# Substitutions in an antibody Fv against endoribonuclease L-PSP

The starting design was an antibody Fv modelled against a largely helical face of endoribonuclease L-PSP from Pseudomonadota. Every structure and every effect on binding described here was computed, and none was measured. Residues are numbered sequentially along each chain.

Target sequence: MIKRHEVTGRLSKVLVANGFAFLSGLTAQNRDGDVKAQTADILAQIDEYLREVGTDKTRIAVANIWLKDIAQFAEMNEAWEAWVDRDQPPARATVESRLAHDKILVEIQVQAVV

Starting design: VH: QVQLQESGPGLVKPSETLSLTCTVSGFTENSYSDHWVRQAPGKGLEWLGVIHLGIVSYYNTPFTSRLTISVDTSKNQFSLKLSSVTAADTAVYYCARQDSRGKYHWGQGTLVTVSS VL: EIVLTQSPDFQSVTPKEKVTITCRASQSVDNRLHWYQQKPDQSPKLLIKHISTLESGIPSRFSGSGSGTDFTLTINSLEAEDAATYYCQQLSPKTGTFGQGTKLEIK

CDR-H2 lay across the helices, where heavy His52, Leu53, Ile55 and Val56 covered a patch that included target Ala40, Leu43, Ala44, Ala79 and Trp83, and heavy Tyr58 hydrogen-bonded to target Asp41. CDR-H1 and CDR-H3 met a charged region formed by target Asp47, Arg51, Asp56 and Lys57. The light chain touched target Gln29, Ala44 and Gln45 and faced an acidic cluster of Glu6, Glu48 and Glu52.

Each candidate was compared with its parent, the best design up to that point.

## Heavy S31M

Heavy S31M was predicted to destabilize the complex severely. In CDR-H1, Ser31 had hydrogen-bonded to target Asp47 and rested against target Lys57. Methionine lacks the hydroxyl for that bond, but the candidate could not be placed reliably on the target, so the cause remained uncertain. The starting design stayed the parent.

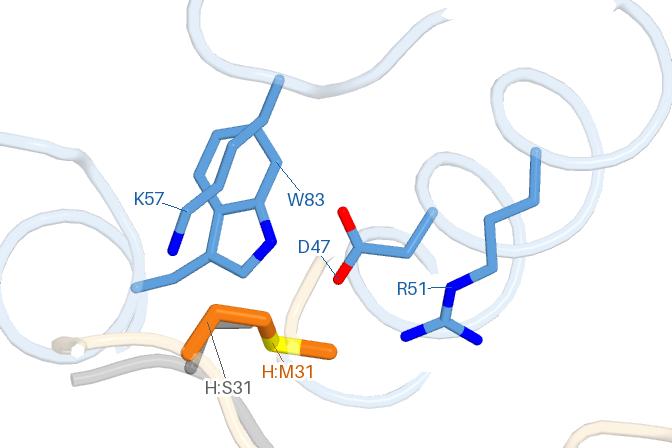
Heavy S31M, with the old side chain in gray, the new one in orange, and target Asp47, Arg51, Lys57 and Trp83 in blue. In every panel, a dashed line is a polar contact in that particular model; the text goes by what most predictions agree on, which may be fewer bonds.

## Heavy Q98D

Heavy Q98D was expected to hurt binding and was set aside. Gln98 of CDR-H3 only grazed target Arg51, whereas aspartate formed a salt bridge with it. A charged group must shed water to enter an interface, and the new ion pair may not have repaid that cost.

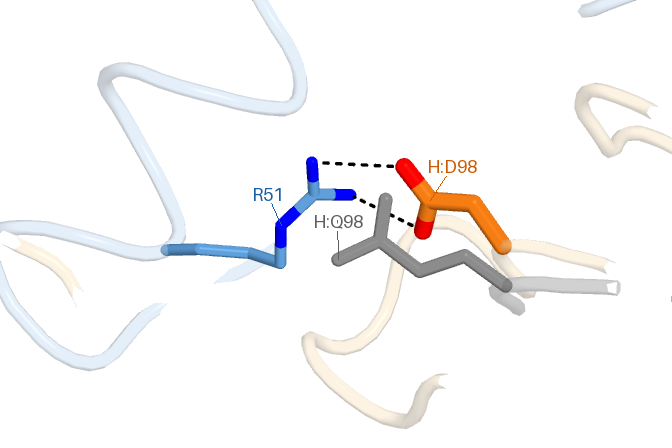
Heavy Q98D beside target Arg51.

## Light P93V

The predicted effect of light P93V was positive, and this candidate became the parent. Pro93 of CDR-L3 had touched target Ala44, Gln45 and Glu48, and valine kept the first two contacts. Elsewhere, heavy Asn30 and Ser31 reached target Trp83, and heavy Val56 met target Ala37. Removing proline's backbone constraint may have let the whole Fv settle differently.

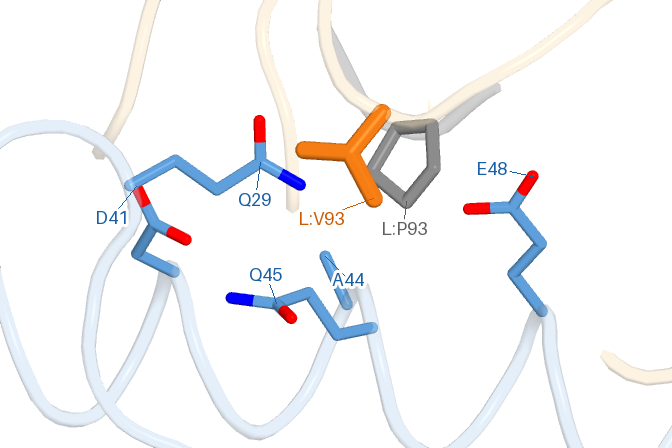
Light P93V with target Gln29, Asp41, Ala44, Gln45 and Glu48.

## Heavy R101G

Heavy R101G left predicted binding about the same and was not kept. Arg101 of CDR-H3 had paired with target Asp56 in the starting design, but in this parent it merely brushed target Arg51, as did glycine. Heavy Val56 lost its contact with target Ala37. The arginine side chain appeared to be contributing little.

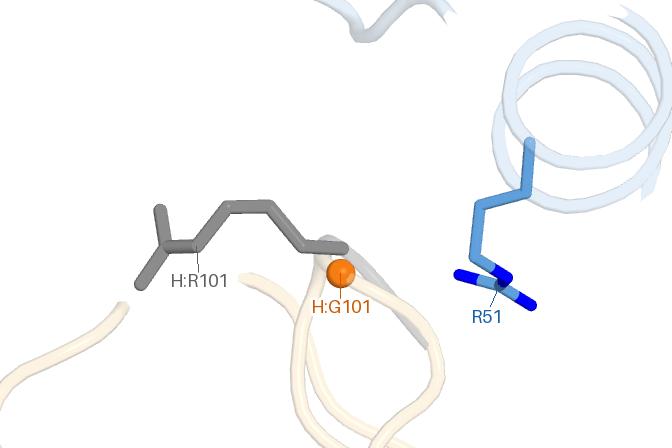
Heavy R101G near target Arg51.

## Heavy R101Y/light N31M

Together, heavy R101Y/light N31M were predicted to stabilize the complex, and both were carried forward. Heavy Tyr101 lay against target Asp56, where arginine had made little contact of any kind. In CDR-L1, methionine took over asparagine's packing against target Glu52. Light Arg32 also reached target Glu48, while heavy Asn30 and Ser31 gave up their recently gained interactions with target Trp83. Neither substitution was tested alone, so the gain belonged to the pair.

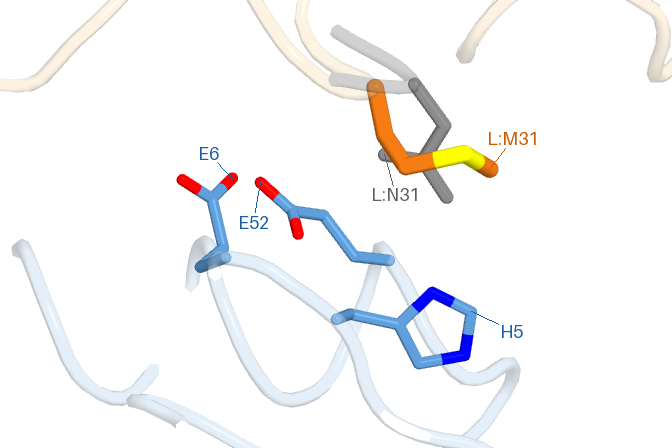
Light N31M with target His5, Glu6 and Glu52.

## Heavy Y101T

With heavy Y101T, the model found binding about as likely as before, and the parent kept tyrosine. Threonine surrendered the packing against target Asp56 and only skimmed target Arg51, while heavy Asn30 gained contacts with target Trp83. Like the glycine result, this suggested that heavy position 101 was tolerant.

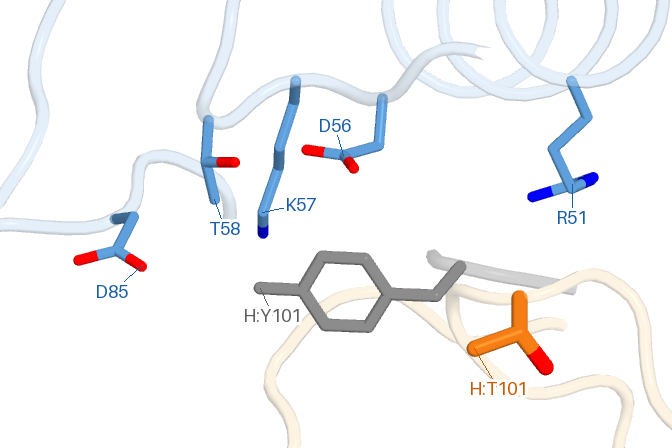
Heavy Y101T with target Arg51, Asp56, Lys57, Thr58 and Asp85.

## Heavy S100D

Heavy S100D made the Fv less likely to bind, by the model, and was dropped. The backbone of Ser100 in CDR-H3 had hydrogen-bonded to target Arg51. Aspartate exchanged this for packing and a salt bridge with target Lys57. Meanwhile, light Asp30 gained a hydrogen bond to the backbone of target Glu6 but approached the like charge of Glu52, and heavy Val56 left target Ala37. The new bonds apparently did not offset these disturbances.

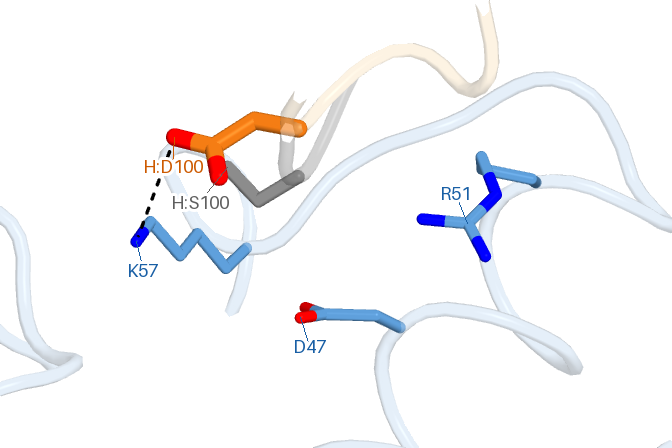
Heavy S100D among target Asp47, Arg51 and Lys57.

## Heavy H52F/light D30N

The predicted effect of heavy H52F/light D30N was neutral, so the parent stood. Phenylalanine extended histidine's contact with target Ala44 to Ala40 and Leu43. Light Asn30 removed a negative charge near target Glu6 and bonded to the backbone of Glu52. The Fv also shifted: heavy Tyr32 engaged target Asp47, heavy Leu53 traded target Ala40 for Ala82, and heavy Asn30 lost its bonds to target Lys57 and Val84. Gains and losses may have cancelled.

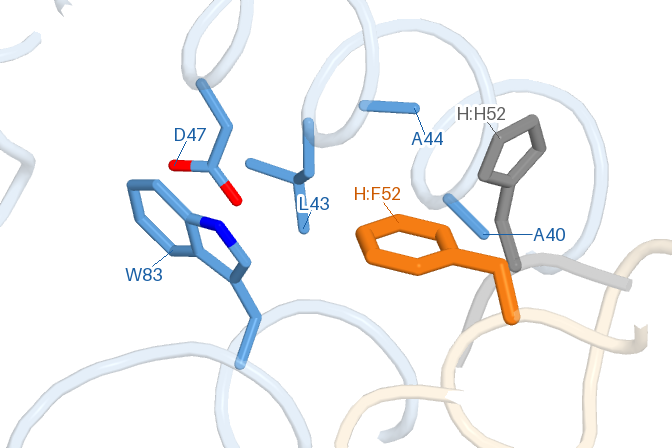
Heavy H52F with target Ala40, Leu43, Ala44, Asp47 and Trp83.

## Heavy Y104W

Heavy Y104W was expected to help binding and entered the parent. Neither ring at this CDR-H3 position made a lasting contact with the target, and the only other change was that light Arg32 left target Glu48. The contacts did not explain the gain. The larger indole might have supported the loop from within the antibody.

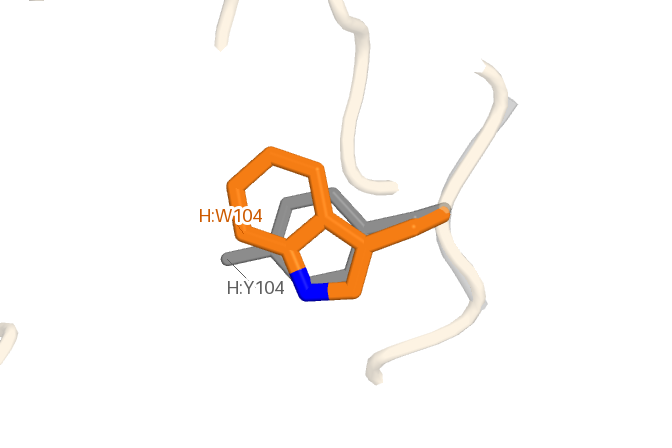
Heavy Y104W, with no target residue near enough to be drawn.

## Heavy S31F

Heavy S31F was predicted neither to stabilize nor to destabilize the complex, and serine stayed. In this parent Ser31 rested on target Trp83, and phenylalanine reached Ala40, Leu43 and Ala44 as well. Among other adjustments, however, heavy Leu53 lost target Leu43, and heavy Asn30 lost its bonds to the backbone of target Ala82 and Val84. The ring seemed to gain its packing at its neighbours' expense.

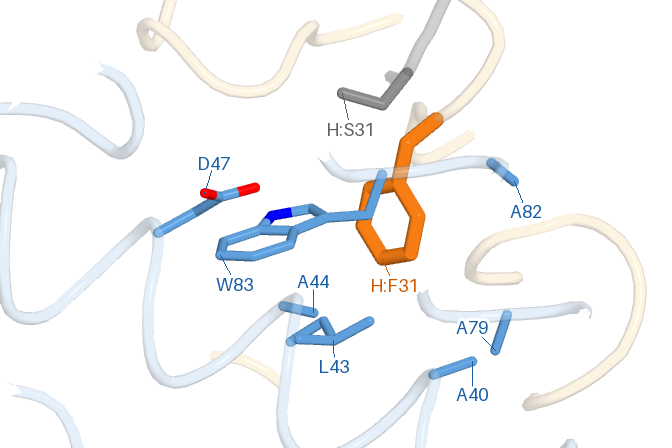
Heavy S31F with target residues including Ala40, Leu43, Ala44 and Trp83.

## Light R32K

Light R32K made no appreciable difference to predicted binding and was not adopted. Arginine at this CDR-L1 position formed salt bridges with target Glu6 and Glu52, and lysine reproduced both. Positive charge probably mattered more here than the shape of the group carrying it.

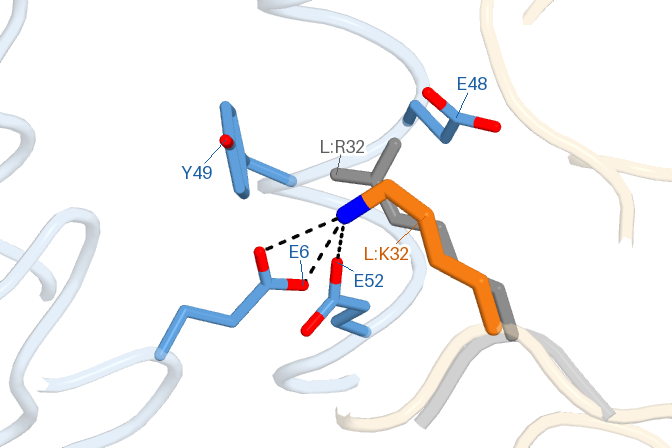
Light R32K facing target Glu6, Glu48, Tyr49 and Glu52.

## Heavy Q98I

For heavy Q98I the predicted effect was negative, and glutamine was retained. Its glancing contact with target Arg51 disappeared, and isoleucine found no stable partner on the target. Since aspartate had also fared worse, a neutral polar side chain may have suited the structure of CDR-H3 in ways the target contacts did not reveal.

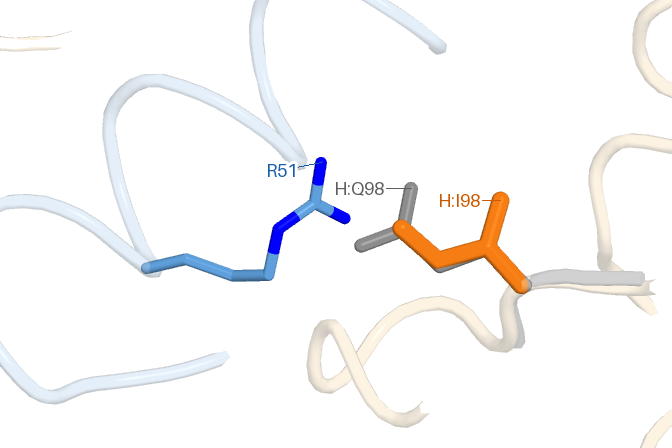
Heavy Q98I near target Arg51.

## Heavy S31N/I55L

Heavy S31N/I55L was predicted to destabilize the complex, and neither substitution was kept. Asn31 preserved serine's contact with target Trp83 and added a hydrogen bond to its backbone. Leu55 held isoleucine's contacts with target Lys36 and Ala40 but missed Ala79. Although the light chain gained contacts with target His5 and Glu48, heavy Leu53 lost target Trp83 and heavy Asn30 lost target Val84. Looser CDR-H2 packing was a plausible cause, but the two substitutions could not be judged separately.

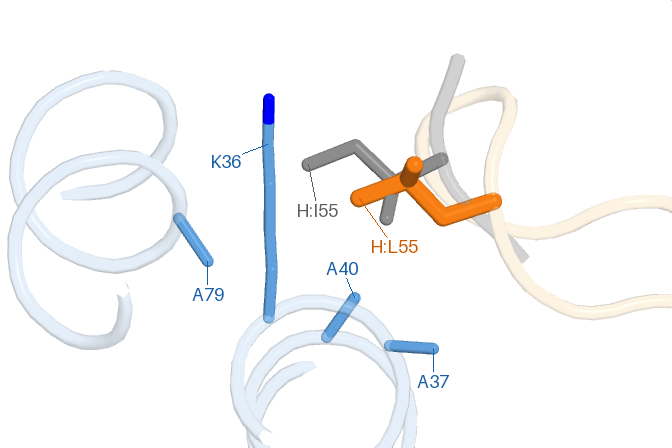
Heavy I55L with target Lys36, Ala37, Ala40 and Ala79.

## Heavy Q98I/light V93I

The candidate carrying heavy Q98I/light V93I was less likely to bind, by the model, and the parent remained. Light Ile93 kept valine's contacts with target Ala44 and Gln45, reached Gln29, and bonded through its backbone to Glu48. Heavy Ile98 again lost the faint contact with target Arg51, and heavy Tyr58 no longer packed against target Asp41. Because Q98I had been unfavorable alone, it could account for the result, leaving the effect of V93I unresolved.

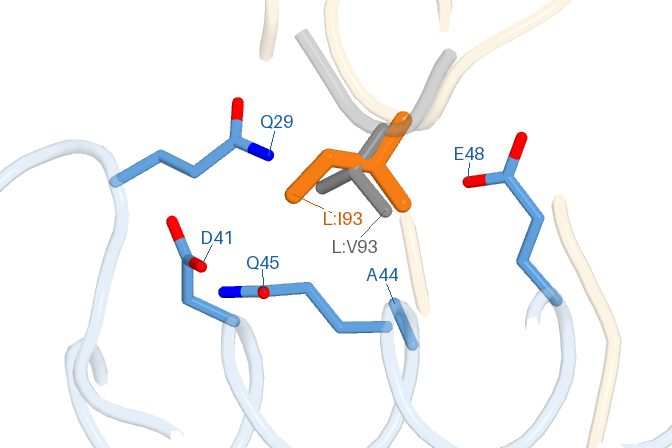
Light V93I with target Gln29, Asp41, Ala44, Gln45 and Glu48.

## Heavy S31Y/S100M

Heavy S31Y/S100M was expected to hurt binding greatly and was discarded. Tyr31 added target Asp47 to serine's contact with Trp83, and light Arg32 gained a hydrogen bond to target Tyr49. Met100 still touched target Lys57 but lacked serine's backbone bond to Arg51. That bond had also vanished with S100D, which hinted at its importance, although either substitution could have caused the large decline.

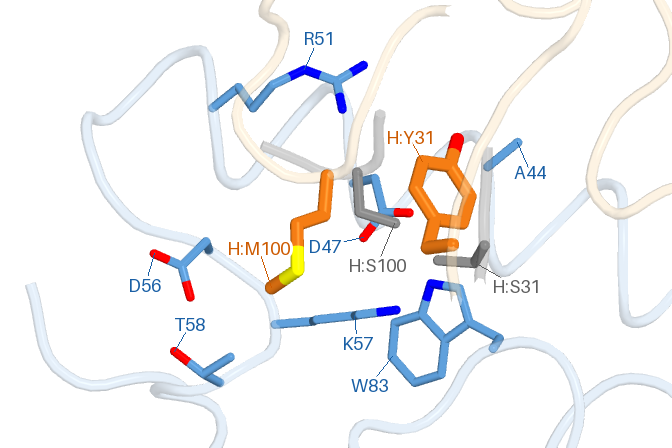
Heavy S31Y/S100M with target residues including Asp47, Arg51, Lys57 and Trp83.

## Light K94S

Light K94S was expected neither to help nor to hurt, and lysine stayed. In CDR-L3, its packing against target Gln29 gave way to a hydrogen bond from serine, while heavy Ile55 slipped off target Ala79. The glutamine seemed to accept either kind of contact.

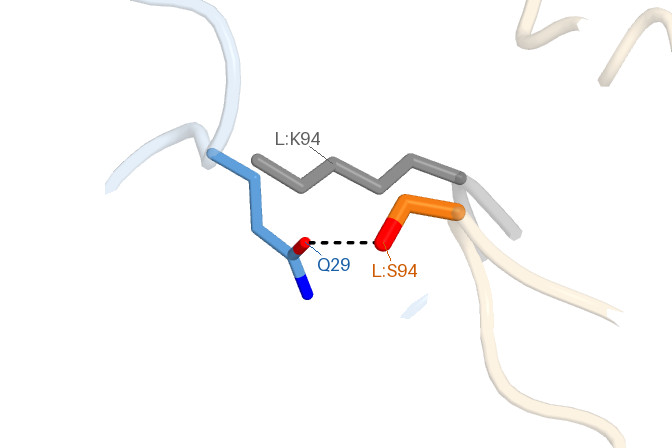
Light K94S beside target Gln29.

## Heavy L53G/Y101N

Heavy L53G/Y101N had a negative predicted effect and was not carried forward. Glycine removed leucine's packing against target Ala40, Leu43 and Trp83. Asparagine replaced tyrosine's contacts with target Asp56 and Thr58 by a marginal one with Arg51. Given the earlier tolerance at heavy position 101, uncovering the hydrophobic patch was the likelier cause, though it was not isolated.

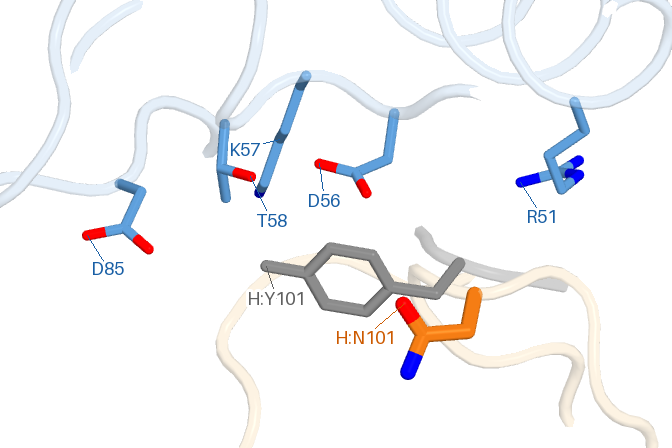
Heavy Y101N with target Arg51, Asp56, Lys57, Thr58 and Asp85.

## Heavy S31G

Heavy S31G was predicted to stabilize the complex and was kept. Serine had leaned on target Trp83, whereas glycine made a backbone-to-backbone hydrogen bond with target Ala82. Neighbouring heavy Asn30 exchanged its own bond to Ala82 for packing and gained hydrogen bonds with target Lys57 and the backbone of Glu81. Glycine's flexibility may have let CDR-H1 fit the target's main chain more closely.

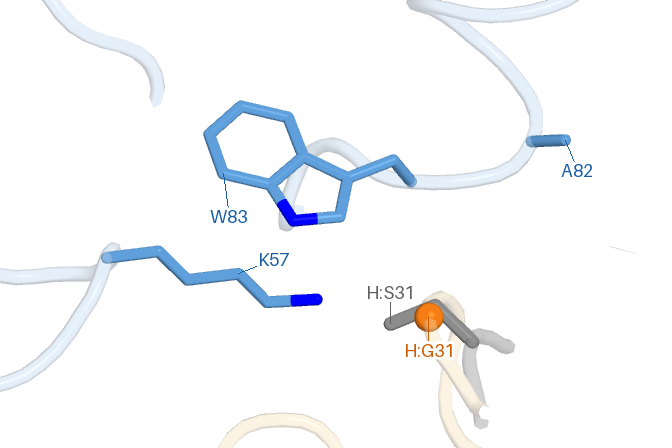
Heavy S31G with target Lys57, Ala82 and Trp83.

## The resulting design

The best design of the series combined heavy S31G/R101Y/Y104W with light N31M/P93V. By the model it was far more likely to bind than the starting design, and its interface was predicted with confidence.

Final design: VH: QVQLQESGPGLVKPSETLSLTCTVSGFTENGYSDHWVRQAPGKGLEWLGVIHLGIVSYYNTPFTSRLTISVDTSKNQFSLKLSSVTAADTAVYYCARQDSYGKWHWGQGTLVTVSS VL: EIVLTQSPDFQSVTPKEKVTITCRASQSVDMRLHWYQQKPDQSPKLLIKHISTLESGIPSRFSGSGSGTDFTLTINSLEAEDAATYYCQQLSVKTGTFGQGTKLEIK

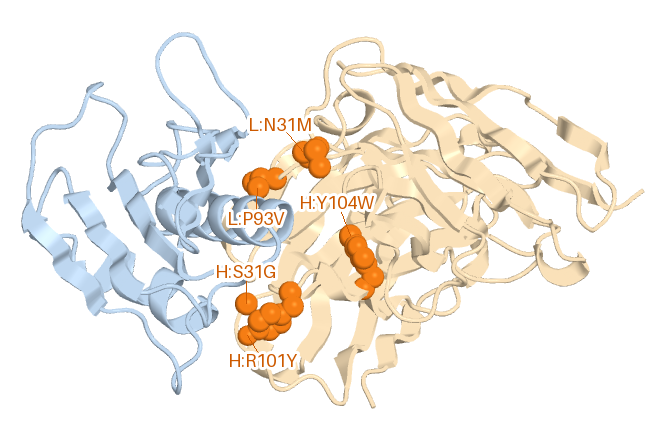
The whole final complex, with the target in pale blue, the Fv in pale orange and side chains that differ from the start as orange spheres.

## What this target wants from a binder

The predictions favored a nonpolar centre bordered by hydrogen bonds. Aliphatic side chains at heavy positions 53, 55 and 56 covered the patch around target Ala40, with heavy Tyr58 bonding to target Asp41 alongside. Valine was preferred to proline at light position 93, over target Ala44 and Gln45.

At the border, the model favored heavy Asn30 and Gly31 against the target backbone from Glu81 to Val84, and heavy Ser100 among target Asp47, Arg51 and Lys57. It also preferred heavy Gln98 and Trp104, despite their scant contact with the target. Arginine or lysine at light position 32 suited the acidic cluster. Light Met31 and heavy Tyr101 were favored as a pair, although heavy position 101, like light position 94, tolerated a smaller residue.

The predictions argued against placing aspartate at heavy position 98 or 100 for the sake of a salt bridge and, less directly, against thinning the CDR-H2 packing. Larger residues at heavy position 31 offered no predicted advantage: phenylalanine was tolerated, methionine was strongly disfavored, and only glycine improved on serine.